Interviewer: The target is the probable septum site-determining protein MinC from Desulfobulbaceae: MQEPFDLKGSSFTILMLSLRESNIETIATRLAKKVRQAPSFFRNAPVVLDFGHLPEPDQIDISKLLDLVREREFIPVGITNCTEDQQKQAETIDLAVLTTRGSGRVQEEKPEAKQEEKRPDTDTIKPEPEPIVHTSPAATVITEPIRSGQRIVVEQGDLIVLASVGSGAEVTAAGNIHVYGALRGRAFAGNTGNSQARIFCQQLEAELVAVAGIYLVNEKFPDSLRSQPVHIQLQTKRIRITPL

The starting design is a 94-residue minibinder: GDDDDDEEAEKDRLGALLRYAFGGLLDFYKLARRGGYMSKKDIRKVMKKLLRAELKRNGFADKLSEAEIEAIIDMIEESAELQLEEAKEEAEAQ

This is the structural model for those sequences.
């Protein structure tokens, strides 16, 4: 019997309107200017209203703010960093109250930096390898094709895809990425700066590959390696593609 | 009429595509900034190229002006830099 639905967790990038001013007319003027710069981008855009940077959050009129946002064709879906009174007001009008800290509720993926123990002051740059390596979690395994419009982010460890990654699809991992199939979309390995991460695929048809922020676009792939089994690594600050 | 309905649906598809692309480019920007091997100028250049490729793939190659593309890239960069700065501050506060 086929189930009528599935419940699953997913991540989406949603605009967050972070307010620094309580005056609705000022917000309206500045928002109109912003929307004119990229009208197509803002059309029917879901938005979360963020009150965390207001000097006096209670001064803003939420009802007027919502009217303004809807007039500009945004779809307000929630609020965050609000007062207890604002939370209660949001609940009476069925507006979600979101938490932005470390839970990934409004972020596209898990937003947390992968610092498993250590010194937070290592946040600067890592041009040289650290002497201590923390253990990594088990690999994330996906057995179904990753299709156009899907975006997978593995925040710790490796990603293993036992299928193809389609055009317009995107896979990201802190560690290595294995695609036992065609890689047609985009792959970003070593997204935490791990220059030792590698990408493996059975057919190199990617739009772009990257390791630790160094990238190579499709137009620059060696012709002899197109559609071939390869592994991709960073060597001397350049992407190197090698046959398997 | 029917032409107006089709045009509105096309606009909605473009908006959704742009917001999807925004997420992927945001991740790319943050990755490239953490790697430290690319200047902000080069990161922006690649982001524009990727955005144009996405538009072309979906039949929207000529639907955005250069000014609109620049504005979207500016928003991505601003959002990414804020997120990177917040992550840095949280790590230092620990």

How does it sit?

Designer: Helices 1 and 3 meet the target around Phe41. Helix 1, the following loop and helix 2 also cover target strands bearing Arg151, Phe188 and Tyr215. All structures and binding effects here are computed, not measured.

Interviewer: Predict the outcome of G15E+Y20L+F22N. In helix 1, Gly15 grazes the target's Ser40 and Phe41, Tyr20 meets its Gly149 and Arg151, and Phe22 its Phe41.

Designer: Complex formation is predicted to be strongly disfavoured. No reliable pose emerges, so blame is uncertain, though losing two aromatic contacts could hurt.

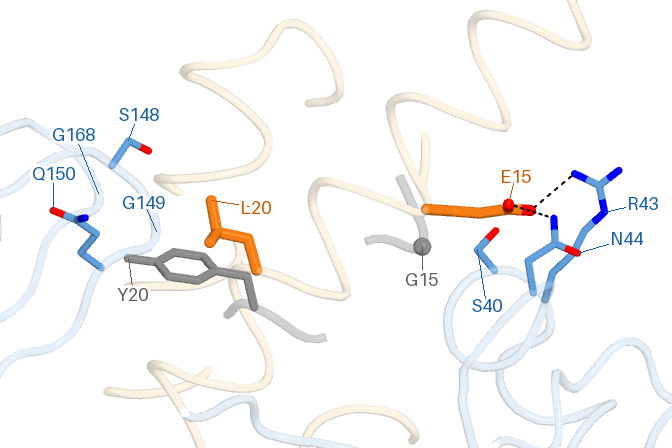
Y20L and G15E near target Ser40 and Gly149, with old side chains gray, new ones orange and target residues blue. The close-ups each come from a single predicted structure, whose polar contacts are dashed; the text goes by what most predictions agree on, which may be fewer bonds.

Interviewer: Is D12E+Y20P+L31M+A71Y an upgrade or a downgrade? Besides Tyr20, it replaces Asp12, bonded to the target's Arg43 and Asn44, Leu31, against its Phe188 and Asn191, and Ala71, against its Gln37.

Designer: A large predicted downgrade, again without a dependable pose. Proline may disrupt helix 1, but nothing isolates it.

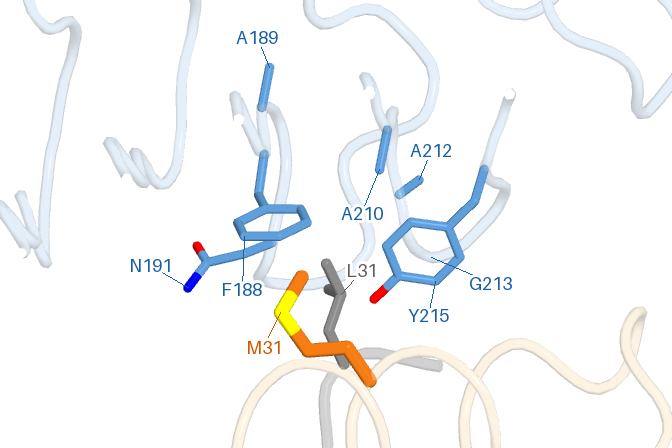
L31M near target Phe188 and Asn191.

Interviewer: Would V46W+M75Y+Q83Y leave predicted binding unaffected? Val46 in helix 2 touches the target's Tyr215. In helix 3, Met75 contacts its Lys34, Phe41 and Phe42, while Gln83 has no steady partner.

Designer: No, predicted binding drops. Trp46 shifts to the target's Val217, Tyr75 trades its Lys34 and Phe42 for Leu15, and Tyr83 stays unpartnered. The rings may fit less well than the smaller originals.

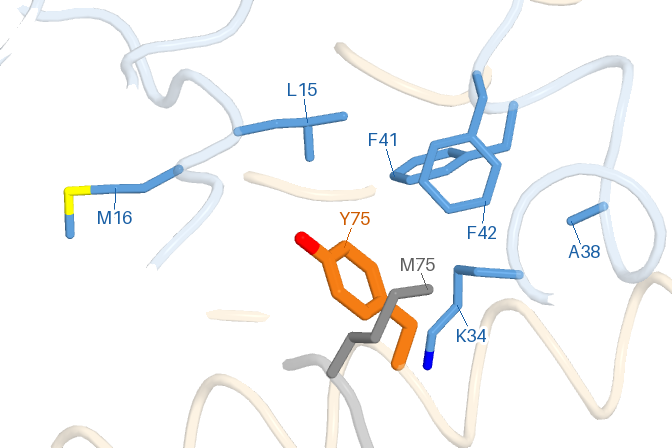
M75Y near target Leu15, Phe41 and Phe42.

Interviewer: Is D27E+L31E+Y37W expected to bind worse than the working design? Asp27 lacks steady contacts, Leu31 touches the target's Phe188 and Asn191, and the loop's Tyr37 its Ile214 and Lys237.

Designer: No, it is predicted to be about the same. Glu27 forms a salt bridge with the target's Arg151, Glu31 hydrogen-bonds to its Asn191, and Trp37 moves to its Gly213. Polar gains may offset lost packing.

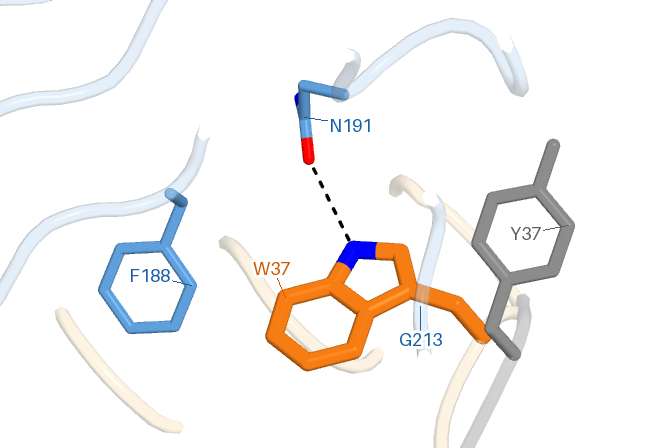
Y37W near target Gly213, with the old binder laid onto the new pose.

Interviewer: Is the target predicted to be bound less tightly after V46A+A71V+A91L+E92L? Val46 touches its Tyr215 and Ala71 its Gln37; the other two have no lasting contact.

Designer: No, about equally tightly, as modelled. Ala46 keeps its partner, Val71 adds the target's Ala38, and neither leucine engages, so the interface changes little.

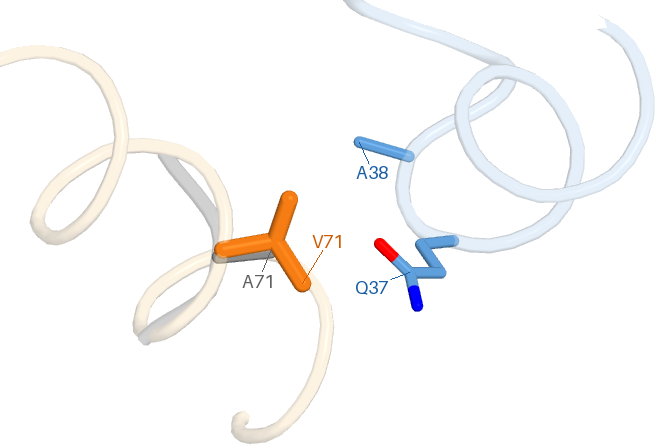
A71V near target Gln37 and Ala38.

Interviewer: Rate K11R+M38S+L64I for predicted affinity. Lys11 lies against the target's Arg43, the loop's Met38 against its Gly213 and Tyr215, and Leu64 brushes its Ser40.

Designer: Strongly positive, by prediction, and this becomes the working design. Arg11 still lies against the target's Arg43 despite their like charges, Ile64 has no steady contact, and Ser38 hydrogen-bonds to the target's Tyr215. The binder's Phe28, Ala32 and Val46 gain the target's Leu208, Tyr215 and Val217 respectively. The small serine may allow closer seating, though the three mutations share the credit.

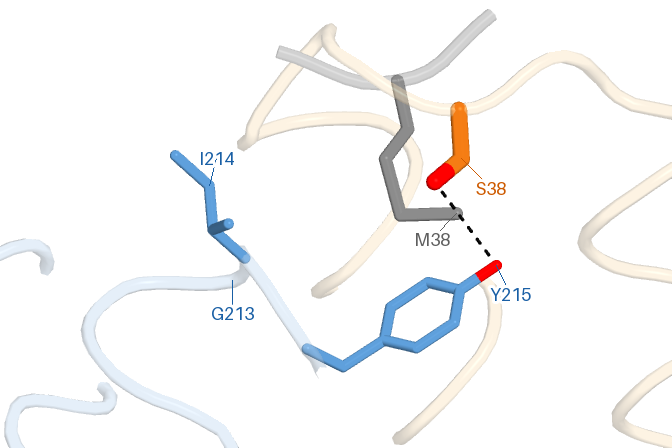
M38S near target Gly213 and Tyr215.

Interviewer: What does Y20D+K49H+E68V do to complex formation? Tyr20 contacts the target's Gly149 and Arg151, Lys49 pairs with its Glu219, and Glu68 hydrogen-bonds to its Ser40 and Phe41 backbone.

Designer: It is predicted to be disfavoured. Asp20 gains a salt bridge to the target's Arg151, but His49 trades its own for a hydrogen bond, and Val68 only touches the target's Ala38. Valine's side chain cannot hydrogen-bond, which probably contributes.

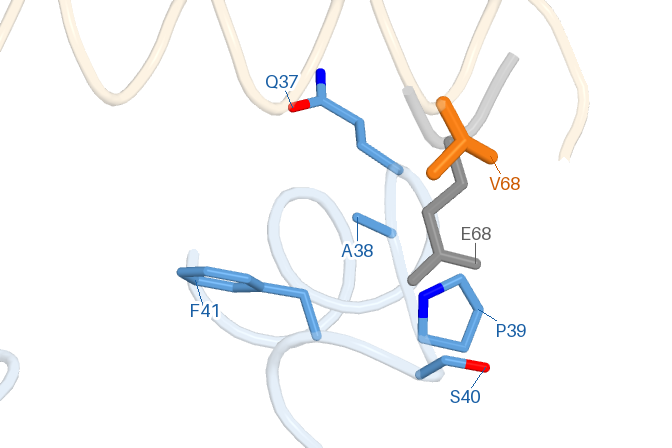
E68V near target Ala38, Ser40 and Phe41.

Interviewer: Upgrade or downgrade for L18I+L31A+A32M? Leu18 rests on the target's Ser40 and Phe41, Leu31 on its Phe188, Asn191 and Gly213, and Ala32 on its Tyr215.

Designer: A steep predicted downgrade. Ile18 keeps its partners, Ala31 nearly loses contact, and Met32 meets the target's Gly213 and Tyr215. Ser38 loses its hold on that tyrosine, perhaps crowded out by the methionine.

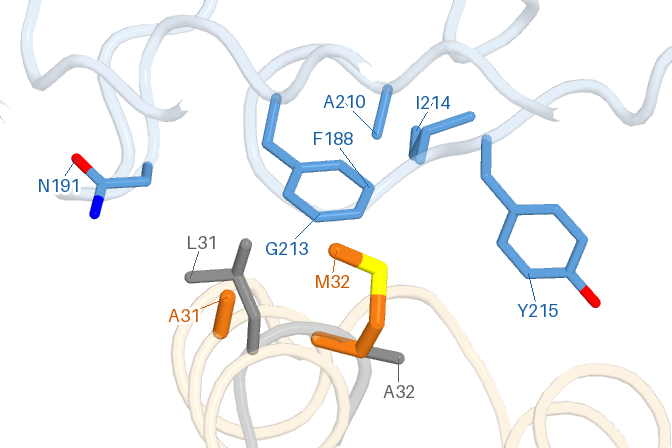
A32M and L31A near target Phe188, Gly213 and Tyr215.

Interviewer: Would computed binding be unchanged by L18G+R19M+L31F+D42Y? Alongside those same leucines, it replaces Arg19, hydrogen-bonded to the target's backbone at Phe41 and Arg43, and Asp42, which skims its Tyr215.

Designer: No, it is expected to drop. Phe31 spreads onto the target's Ala210 and Ala212, and Tyr42 rests on its Tyr215. But Gly18 hardly reaches the target's Phe41, and Met19 touches only its Leu15. Losing that packing and those hydrogen bonds plausibly outweighs the gains.

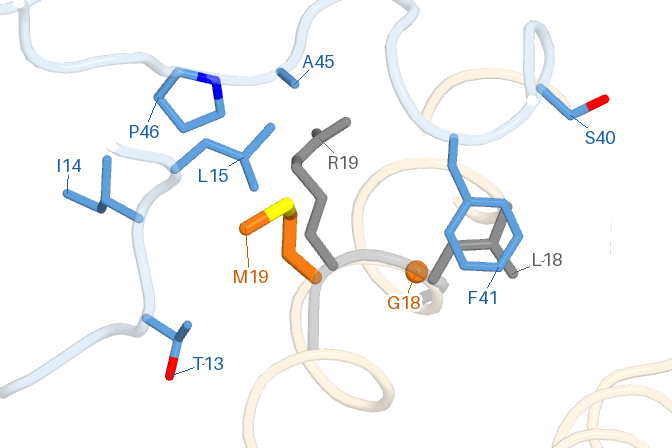
R19M and L18G near target Leu15 and Phe41.

Interviewer: Is R11W+L18F+F28V+Y37W predicted to bind worse than the working design? Arg11 touches the target's Arg43, Leu18 its Ser40 and Phe41, Phe28 its Phe188, Leu208 and Tyr215, and Tyr37 its Ile214 and Lys237.

Designer: Yes, far worse in the prediction. Trp11 adds the target's Ser40, Phe18 keeps only its Phe41, Val28 only its Phe188, and Trp37 moves to its Tyr215. Ser38's hydrogen bond disappears. Trp37 appeared in a neutral variant earlier, so reduced packing at 28 or 18 seems likelier to matter.

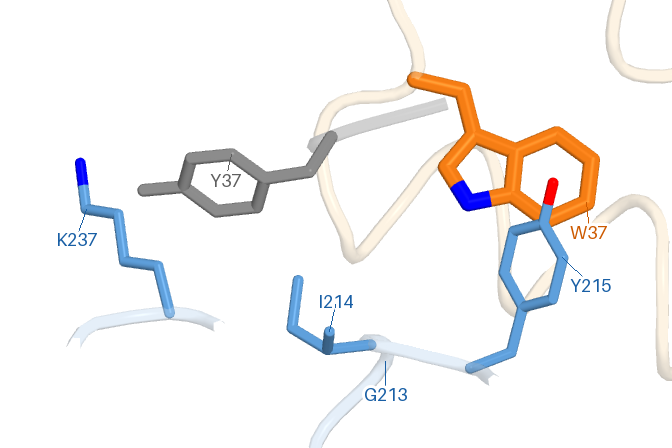
Y37W near target Ile214, Tyr215 and Lys237.

Interviewer: Is the target expected to be held less tightly after R11A+D12E+Y37R+R57Y? Arg11 and Asp12 meet its Arg43, Asp12 also its Asn44, Tyr37 its Ile214 and Lys237, and Arg57 pairs with its Glu207.

Designer: Yes, less tightly, as modelled. Ala11 and Arg37 keep their packing, but Glu12 only grazes the target's Asn44, and Tyr57 lies on its Ser148 and Ser167. Two lost salt bridges and a lost hydrogen bond to Asn44 could account for it.

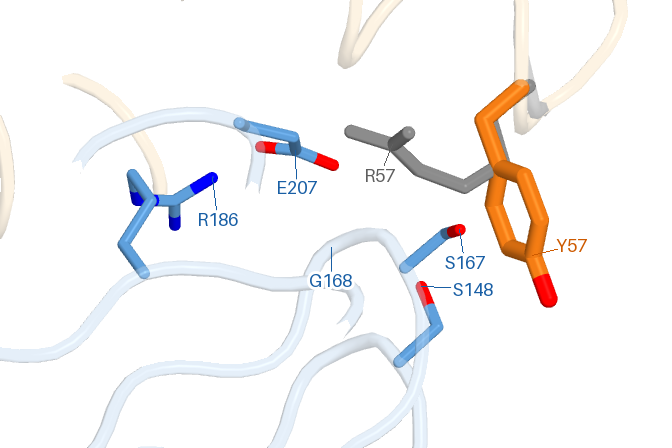
R57Y near target Ser148, Ser167 and Glu207.

Interviewer: How do you rate E8D+A32Q+K49H+L82K? Glu8 brushes the target's Arg43 and Leu82 its Arg20, while Ala32 touches its Tyr215 and Lys49 pairs with its Glu219.

Designer: Negative for predicted affinity. Asp8 gains a salt bridge to the target's Arg43, but His49 moves to its Val217 and Lys82 is unengaged. Gln32 and Phe28 both leave the target's Tyr215, again suggesting little room at binder position 32.

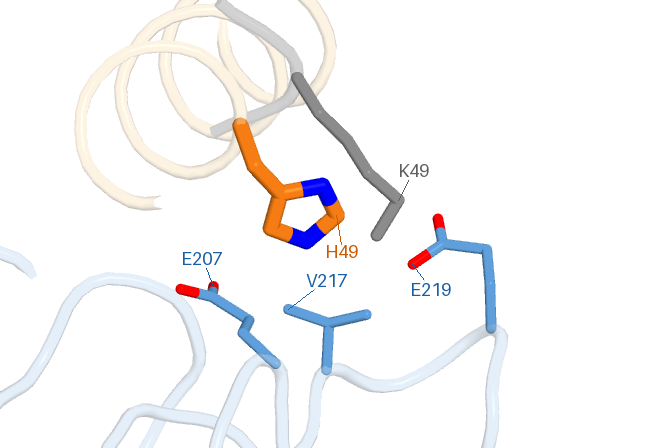
K49H near target Val217 and Glu219.

Interviewer: Predict the outcome of F28K+V46L+A67H. Phe28 lies against the target's Phe188, Leu208 and Tyr215, Val46 against its Tyr215 and Val217, and Ala67 skims its Gln37.

Designer: Complex formation is predicted to suffer. Lys28 pairs with the target's Glu170 but nears its positive Arg151 and leaves its Leu208 and Tyr215. Leu46 loses the target's Val217, and His67 remains marginal. A salt bridge seems a poor substitute for aromatic packing here.

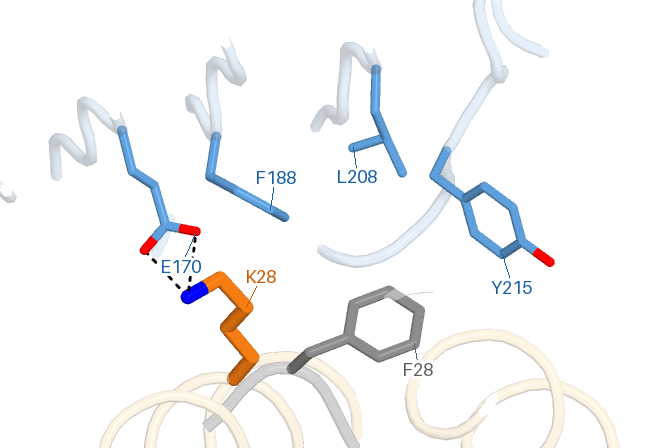
F28K near target Glu170, Phe188 and Leu208.

Interviewer: Is D27L+L31V+Y37E+L82I an upgrade or a downgrade? Asp27 grazes the target's Arg151 and Leu82 its Arg20. Leu31 contacts its Phe188, Asn191 and Gly213, and Tyr37 its Ile214 and Lys237.

Designer: Neither; a predicted sideways move. Leu27 reaches the target's Thr172 and Glu37 forms a salt bridge with its Lys237, while Val31 and Ile82 make only faint contact. Gains and losses may cancel.

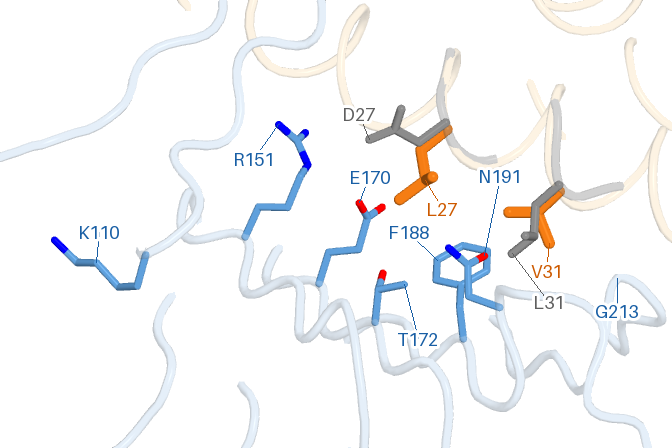
L31V and D27L near target Thr172, Phe188 and Asn191.

Interviewer: Would D12N+G35A+Y37E+E54D leave modelled binding unaffected? Asp12 bonds to the target's Arg43 and Asn44, Gly35 skims its Gly213, Tyr37 contacts its Ile214 and Lys237, and Glu54 brushes its Arg186.

Designer: No, predicted binding rises, and these mutations are kept. Asn12 retains only the hydrogen bond to the target's Asn44. Ala35 settles on its Gly213, Glu37 pairs with its Lys237, and Asp54 pairs with its Arg186, despite the nearby negative Glu207. Charge matching and snugger packing probably help, though Glu37 was also in a neutral variant and no mutation is isolated.

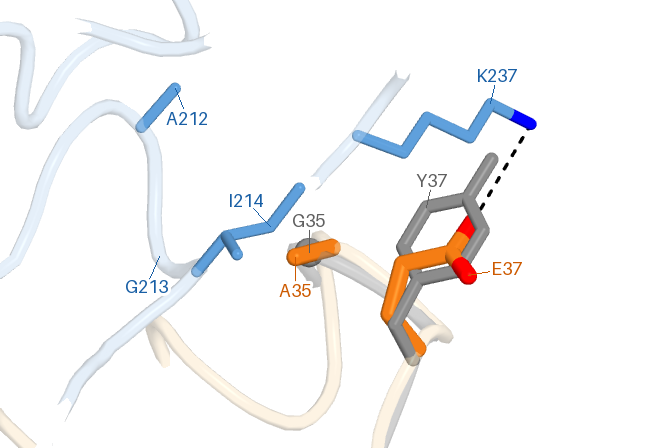
Y37E and G35A near target Gly213 and Lys237.

Interviewer: Which design comes out best?

Designer: That one, carrying K11R+M38S+L64I and D12N+G35A+Y37E+E54D. It has a confident modelled interface and is predicted to bind far better than the start.

Its sequence is: GDDDDDEEAERNRLGALLRYAFGGLLDFYKLARRAGESSKKDIRKVMKKLLRADLKRNGFADKISEAEIEAIIDMIEESAELQLEEAKEEAEAQ

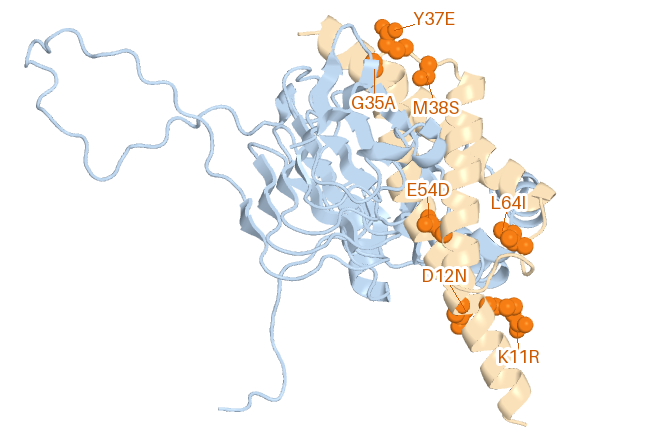
The whole final complex, target pale blue and binder pale orange, with side chains that differ from the start as orange spheres.

Interviewer: What does this target want from a binder?

Designer: Around the target's Phe41, the predictions favour hydrophobic packing from Leu18, Phe22 and Met75, with backbone hydrogen bonds from Arg19 and Glu68. Across its strands, they favour aromatic Tyr20 and Phe28, and small Ala32, Ala35 and Ser38 near the target's Gly213 and Tyr215. Charges should complement: binder Glu37, Lys49, Asp54 and Arg57 face target Lys237, Glu219, Arg186 and Glu207 respectively.

They argue against bulk at binder positions 32 and 46, lengthening position 12 to glutamate, and trading the rings at 20 or 28 for salt bridges. Since mutations always came in groups, each single-position preference remains an inference.